# Reshaping a helical minibinder for a Streptosporangium protein

The target is a Streptosporangium protein of the polyketide cyclase / dehydrase and lipid transport family, or possibly one domain of it.

Target sequence: MPKVTLHHTFHVRNTPGALQAHLSQPQSYVGLSPLVVAVRDVSTVDGETRYVSVERLRLLGLVRYESLVKVTLRSTPETVEGEATAPGGVRLGYRFTLRERDGGTEVEDRLVVQSWNRTLLGRAARRAREAQLARAGVLAARLG

Starting minibinder, 69 residues: DFEDFLLEILRSAGIRSKNELIAFAAKVDNKARDVLNGGDDDDDDDYDEAYDDLAFAYQAVAVYLRNSQ

A model of the two together, with the target as the first chain:
């Protein structure tokens, strides 16, 4: 299956525990990724949280549409990991790795986007990269 | 599946008939012309983005035509 791997590392002036707690809450993702407008159907069983992320997307400025993304989220003290399935056959895996550094937290943001459809993969990866870069600034504003 | 996803996007744009699809395709063509003539003066990465979106939109049009009678 074709895939794109995306990496971004940034620093936030807060503790790894504060970031982990924030990123473990599905509601925190509203506005964190600029495309995520709502979170629904949250449930947590045995440390695994499942929810639906509602994303609003555009095509050429001609069409606005919603994508309902099913997400499974798991956390450790040092990581927040998720797996997502989007309509049209896109899978997305994410992992935040949180390390104390220089009086704050170094955040490693890793995304893997996969699809058999190369056009859809290109679009999804571009959107994922934009979101990855944007959420660094949002986290710094919220917690830094 | 992918084809159903494309049809749903077109429904979100209000496309429910062949005539509405033809009007949408004309708007996509206008966007394509703008991209080819440098109407968007962003960098090279933005050209790649526009071409990917155009390919996706044309695929949606083709899927609709294939699935209509």
């Amino acid at each position: 299956m074709p895939k794109v791997t995306l990496h971004h590392t940034f620093h936030v002036r807060n503790t790894p525990g504060a970031l982990q707690a924030h990123l473990s809450q599905p509601q925190s993702y509203v506005g964190l990724s600029p495309l995520v407008v709502a979170v629904r159907d949250v449930s947590t069983v045995d440390g695994e949280t499942r929810y639906v992320s509602v994303e609003r997307l555009r095509l050429l400025g001609l069409v606005r549409y919603e994508s309902l993304v099913k997400v499974t989220l798991r956390s450790t003290p040092e990581t927040v990991e998720g797996e997502a399935t989007a309509p049209g056959g896109v899978r997305l895996g994410y992992r935040f790795t949180l390390r104390e550094r220089d009086g704050g937290t170094e955040v490693e943001d890793r995304l893997v986007v996969q699809s058999w459809n190369r056009t859809l993969l290109g679009r999804a990866a571009r959107r994922a990269r934009e979101a990855q870069l944007a959420r660094a600034g949002v986290l710094a504003a919220r917690l830094g | 599946d992918f084809e159903d996803f494309l049809l749903e996007i077109l429904r979100s744009a209000g496309i429910r008939s062949k005539n509405e699809l033809i009007a949408f395709a004309a708007k996509v063509d206008n966007k394509a012309r703008d991209v080819l003539n440098g109407g968007d003066d962003d960098d090279d990465d933005d050209y790649d983005e526009a071409y990917d979106d155009l390919a996706f939109a044309y695929q949606a049009v083709a899927v609709y035509l294939r699935n209509s009678q």

The site has two kinds of surface. Strands and loops of the target supply a largely hydrophobic patch around L59, L60, L62, V63, Y65 and P87. Next to it, a target helix presents T119, L120 and the positively charged R123, R126 and R127. The binder lays helix 1 over target Y65, helix 2 over target L60 and L62, and helix 3 along the target helix.

All structures and effects here are computed predictions, and none comes from a binding measurement. Mutations are always in the binder, and each design is built on and compared with the reference, the best design so far.

## 1. K27Y, E49D and A55Q

With K27Y, E49D and A55Q, the design is inferior to the start by the score. In the reference, binder K27 rests on target L62, binder E49 lies against target R126, and binder A55 grazes target T119. The mutant cannot be placed reliably, so no contact identifies the cause.

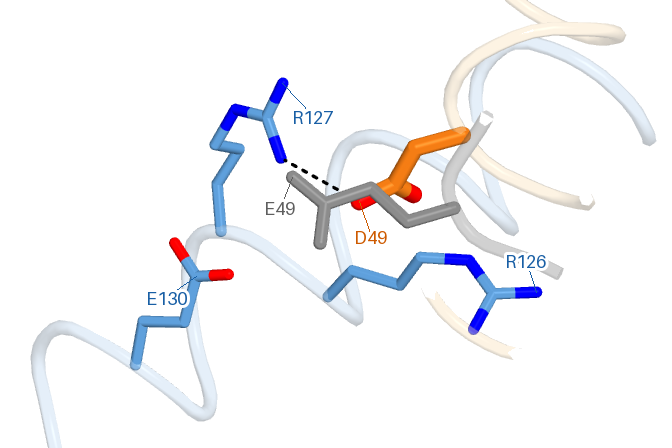
Binder E49D, with the old side chain in gray, the new one in orange, and target R126, R127 and E130 in blue. Only one of the repeated predictions is pictured each time, with dashes for its possible hydrogen bonds; some don't hold up in repeat predictions, and the text doesn't count them.

## 2. F5I and E49R

F5I with E49R is also inferior by the score. The binder's F5 ring normally nestles against target Y65, P87 and G88. Isoleucine may fill that space less well, while binder R49 would bring positive charge toward target R126. Both ideas are inferences, as the new pose is uncertain.

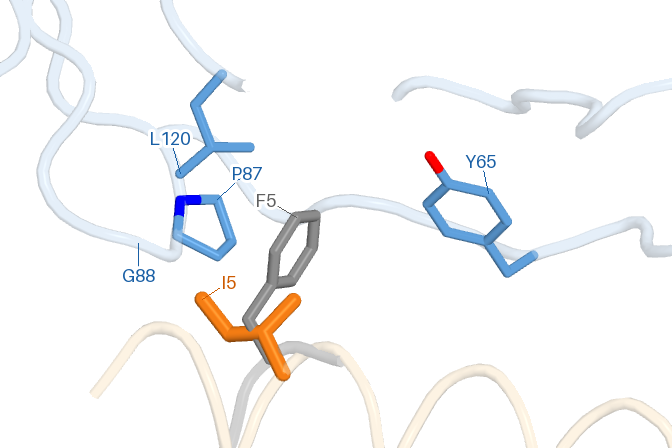
Binder F5I with target Y65, P87, G88 and L120.

## 3. K27N and F56R

Combining K27N and F56R gives a design that is far inferior by the score, with no dependable placement. Binder F56 sits among target L59, T119, L120 and R123, where an arginine would probably face both greasy neighbors and a like charge. Shortening binder K27 could also cost its contact with target L62.

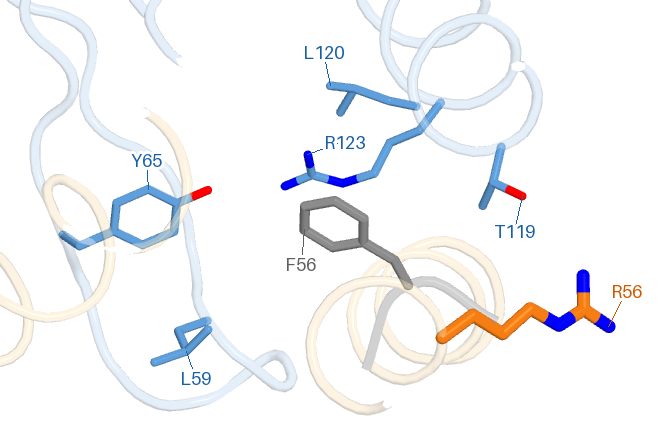
Binder F56R among target L59, T119, L120 and R123.

## 4. E49A and D52N

E49A plus D52N is about level by the score, and the start remains the reference. Binder A49 still touches target R126, but binder N52 gives up the salt bridge to it, and binder D53 loses its bridge to target R127. These bridges may contribute little, or removing an acid near target E130 may offset their loss.

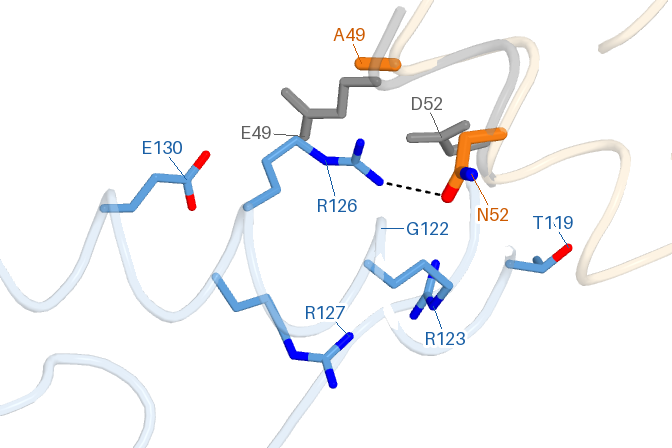
Binder D52N and E49A facing target R123, R126, R127 and E130.

## 5. F2D and F5M

The design carrying F2D and F5M is far inferior by the score. In the reference, binder F2 covers target N117 and L120, and binder F5 meets target Y65, P87 and G88. No clear binding mode emerges, perhaps because both rings are gone and a charge now lies near hydrophobic surface.

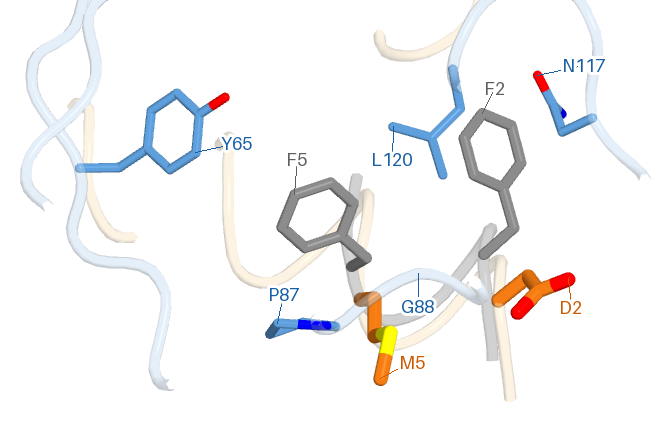
Binder F5M and F2D, laid onto the earlier pose, with target Y65, P87, N117 and L120.

## 6. F2Q and A55Y

F2Q together with A55Y is inferior by the score. Polar glutamine may be a poorer partner for target L120, and tyrosine may crowd target T119, which the binder's alanine only brushes. The predicted complex is too uncertain to distinguish these explanations.

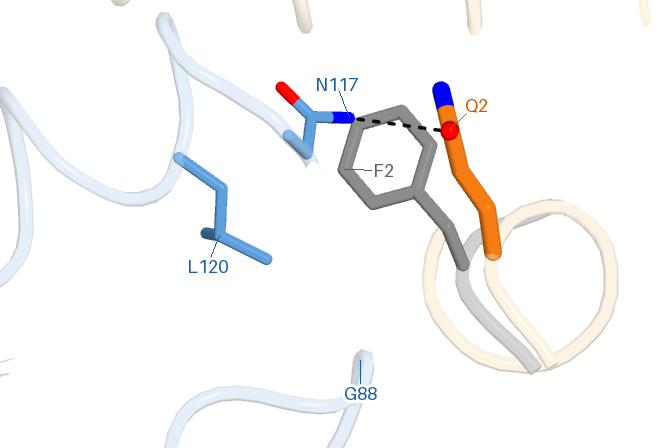
Binder F2Q near target G88, N117 and L120.

## 7. D1Q and E49Y

D1Q and E49Y leave the design roughly tied by the score, and neither is kept. Binder position 1 skims target G88 before and after. Binder Y49 lies against target R126 and hydrogen bonds to target E130, replacing a like-charge pairing. This attractive chemistry brings no clear predicted gain.

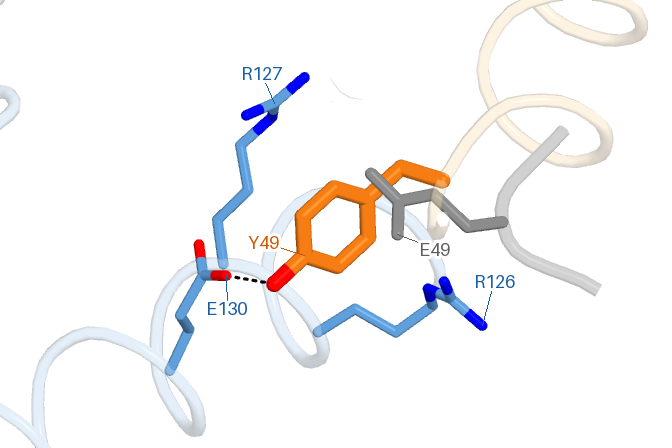
Binder E49Y beside target R126, R127 and E130.

## 8. E49D and L54E

By the score, E49D with L54E is far inferior. Binder L54 normally leans on target L60, and glutamate would probably be costly to shield from water there. Binder position 49 keeps its charge, making L54E the likelier culprit, though there is no trustworthy pose to check.

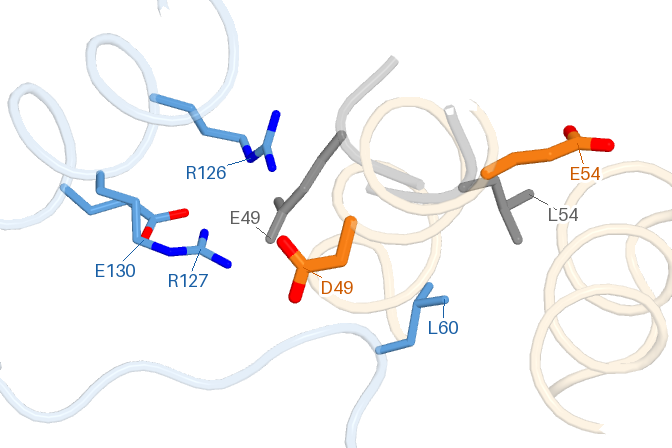
Binder E49D and L54E, laid onto the earlier pose, with target L60, R126, R127 and E130.

## 9. K31I, E49D and Q59N

The K31I, E49D and Q59N design is comparable by the score and is set aside. Binder I31 keeps contact with target L60 and L62 but loses lysine's hydrogen bond to the L60 backbone. Binder N59 lets go of target T119, while binder D49 gains a salt bridge to target R126. The losses may be minor, or balanced by that gain.

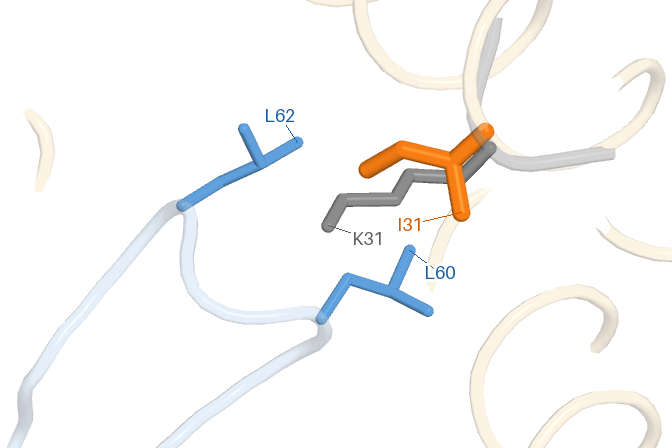
Binder K31I against target L60 and L62.

## 10. D52E and F56E

D52E paired with F56E is far inferior by the score, and its position on the target is unresolved. Although target R123 is close to binder position 56, glutamate probably cannot replace the ring's hydrophobic contact with target L59 and L120. Lengthening binder D52 might also disturb its bridge to target R126.

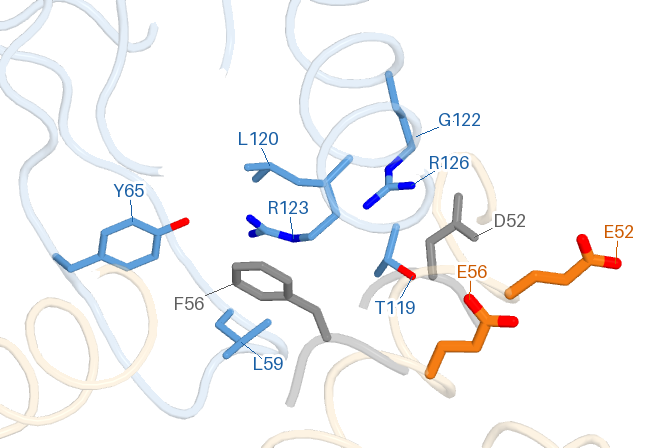
Binder F56E and D52E, laid onto the earlier pose, with target L59, L120, R123 and R126.

## 11. D34E, D53E and F56I

With D34E, D53E and F56I, the design is far superior by the score and becomes the reference. Binder E53 retains the salt bridges to target R123 and R127 and, being one carbon longer, adds a hydrogen bond to the backbone of target L60. Binder I56 meets the same target residues as phenylalanine did, with a smaller hydrophobic group. Binder position 34 has no lasting target contact in either form.

Elsewhere, binder F5 now reaches target L120 and binder D52 reaches target T119, suggesting a closer fit. The credit belongs to the mutations as a set.

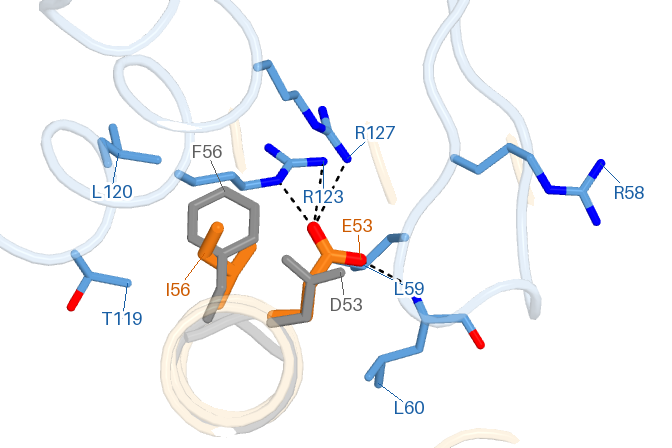
Binder D53E and F56I with target L59, L60, L120, R123 and R127.

## 12. K27W, V28I and Q59N

Adding K27W, V28I and Q59N makes the design far inferior to the new reference by the score. Binder K27 and V28 sit against target L62 and L60 respectively, whereas binder Q59 no longer holds a stable contact. Extra bulk on helix 2 may spoil the fit, but the mutant has no reliable pose to show it.

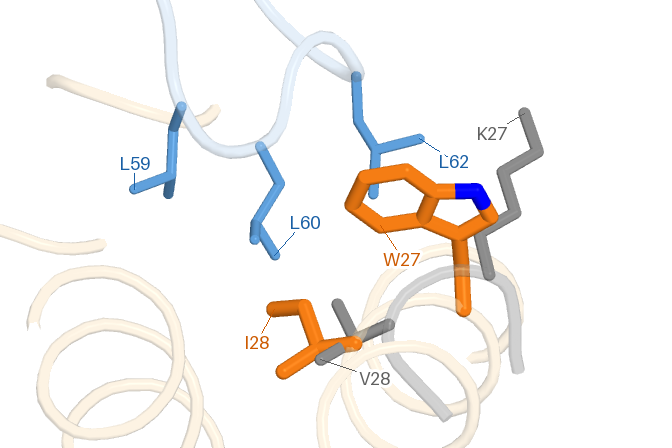
Binder K27W and V28I, laid onto the earlier pose, with target L59, L60 and L62.

## 13. F2L and E49D

F2L with E49D is superior by the score, and both carry forward. Binder L2 only brushes target G88, N117 and L120. Binder D49 forms salt bridges to target R126 and R127, while binder E53 releases R127. The rearranged charges may help, but E49D also appears in tied and inferior designs, so its value cannot be separated from its context.

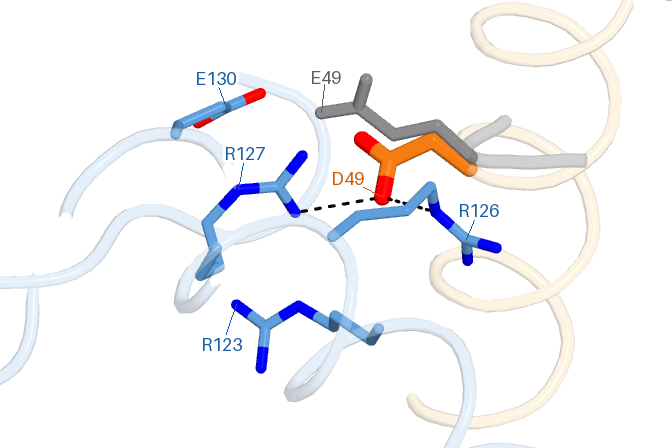
Binder E49D with target R123, R126, R127 and E130.

## 14. S12M, V28Y and A57L

The combination of S12M, V28Y and A57L is far inferior by the score. In the reference, binder S12 lies against target Y65, binder V28 meets target L60, and binder A57 grazes target L59 and L60. Every replacement is larger, so crowding is a plausible reason that no convincing complex is predicted.

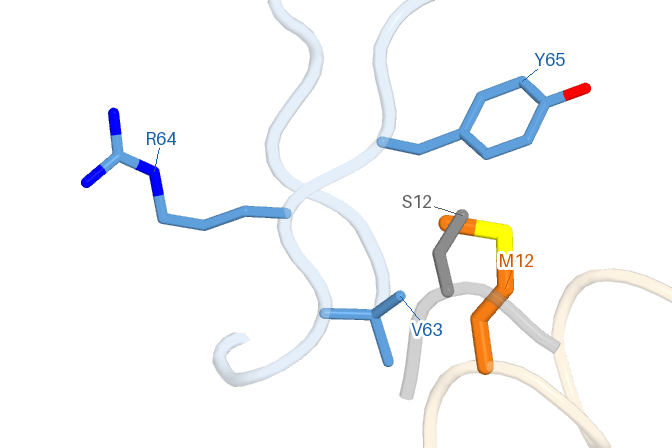
Binder S12M beside target V63, R64 and Y65.

## 15. F24I and D48N

F24I and D48N yield a design that is far inferior by the score, with an uncertain pose. Binder F24 spans target L62 and V63, and isoleucine may lack that reach. Binder D48 hydrogen bonds to target R126 through its own backbone, which asparagine could also do, although the lost charge may matter.

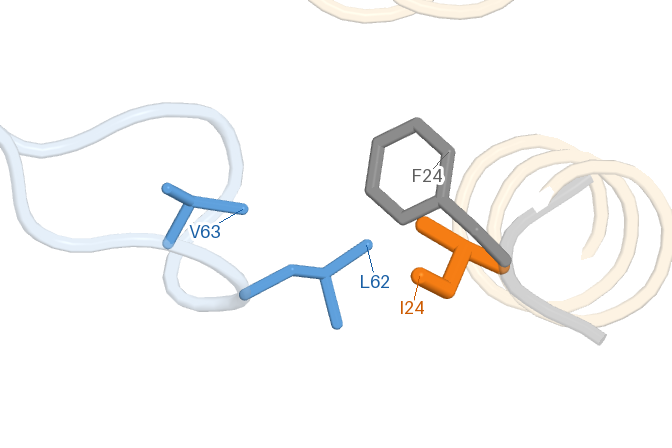
Binder F24I, laid onto the earlier pose, with target L62 and V63.

## 16. E8H and D42M

E8H plus D42M is superior by the score and becomes the reference. Binder E8 had no stable partner on the target, whereas H8 hydrogen bonds to the backbone of target E66. Binder position 42 makes no lasting contact either way, and binder F5 loses touch with target L120. The new bond is a plausible source of the gain, though neither mutation is tested alone.

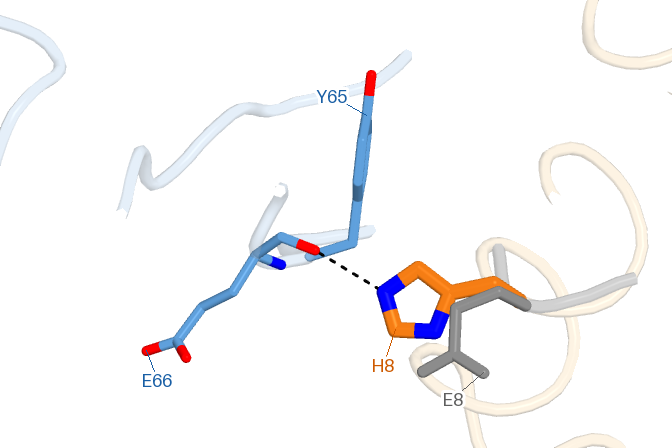
Binder E8H with target Y65 and E66.

## 17. G38N, D49E and Q59M

G38N, D49E and Q59M together are about even by the score and are not retained. Binder E49 preserves the bridges to target R126 and R127, and binder N38 stays off the interface. Binder M59, F5 and E53 pick up contacts with target T119, L120 and R127 respectively, without evident benefit.

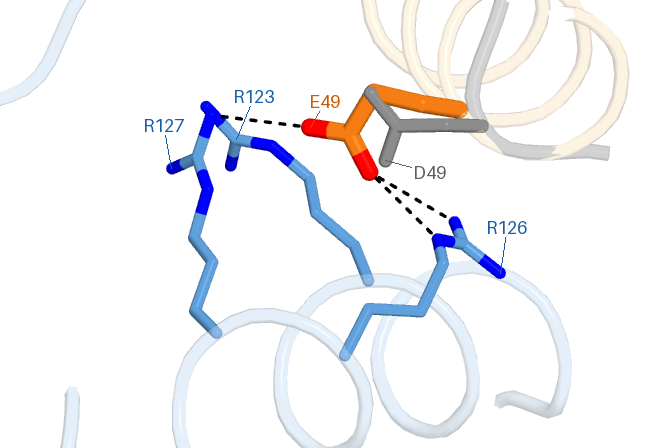
Binder D49E facing target R123, R126 and R127.

## 18. D48A, D49E and V61I

With D48A, D49E and V61I, the design is essentially unchanged by the score, so the reference stands. The backbone of binder A48 hydrogen bonds to target R126. Binder E49 bridges target R126 and R127, binder E53 regains R127, and binder I61 has no persistent target contact. Either acid seems acceptable at position 49 here.

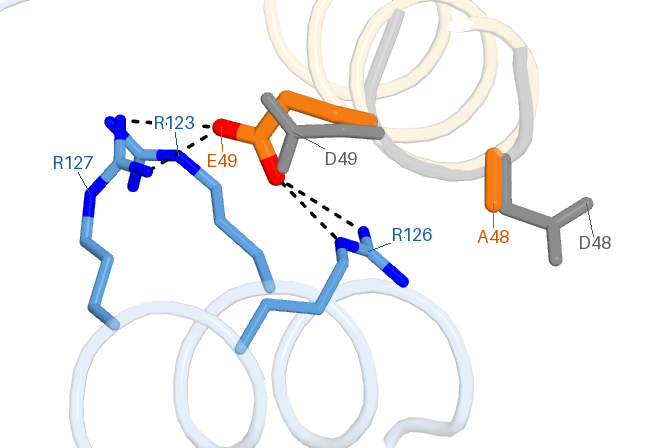
Binder D49E and D48A with target R123, R126 and R127.

## What this target wants from a binder

Design 16 is the overall best, far superior to the start by the score and with a confidently predicted interface. It carries F2L, E8H, D34E, D42M, E49D, D53E and F56I.

Final sequence: DLEDFLLHILRSAGIRSKNELIAFAAKVDNKAREVLNGGDDMDDDDYDDAYDELAIAYQAVAVYLRNSQ

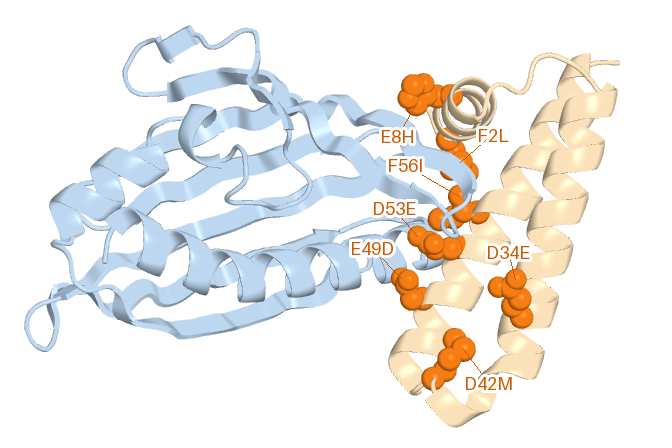
The final complex, with the target in pale blue, the binder in pale orange, and side chains that differ from the start as orange spheres.

The predictions favor a closely fitted hydrophobic center. Binder F5, I9, S12 and A13 cover the area around target V63, Y65 and P87. Binder F24, V28 and L54, joined by K27 and K31, cover target L60, L62 and V63. Binder position 56 appears to need a hydrophobic side chain against target L59 and L120, with isoleucine in the best design.

Around that center, the predictions favor acids facing the target arginines: aspartate or glutamate at binder position 49 and glutamate at 53. Binder D52 adds a salt bridge that seems more dispensable. Binder E53 and H8 also hydrogen bond to the target backbone, and each arrives in a superior design.

The predictions argue against charge at binder positions 54 and 56, polar replacements at 2, loss of the rings at 5 and 24, and added bulk around 12, 27, 28 and 57. Each of these cautions is inferred from mutations made in combination.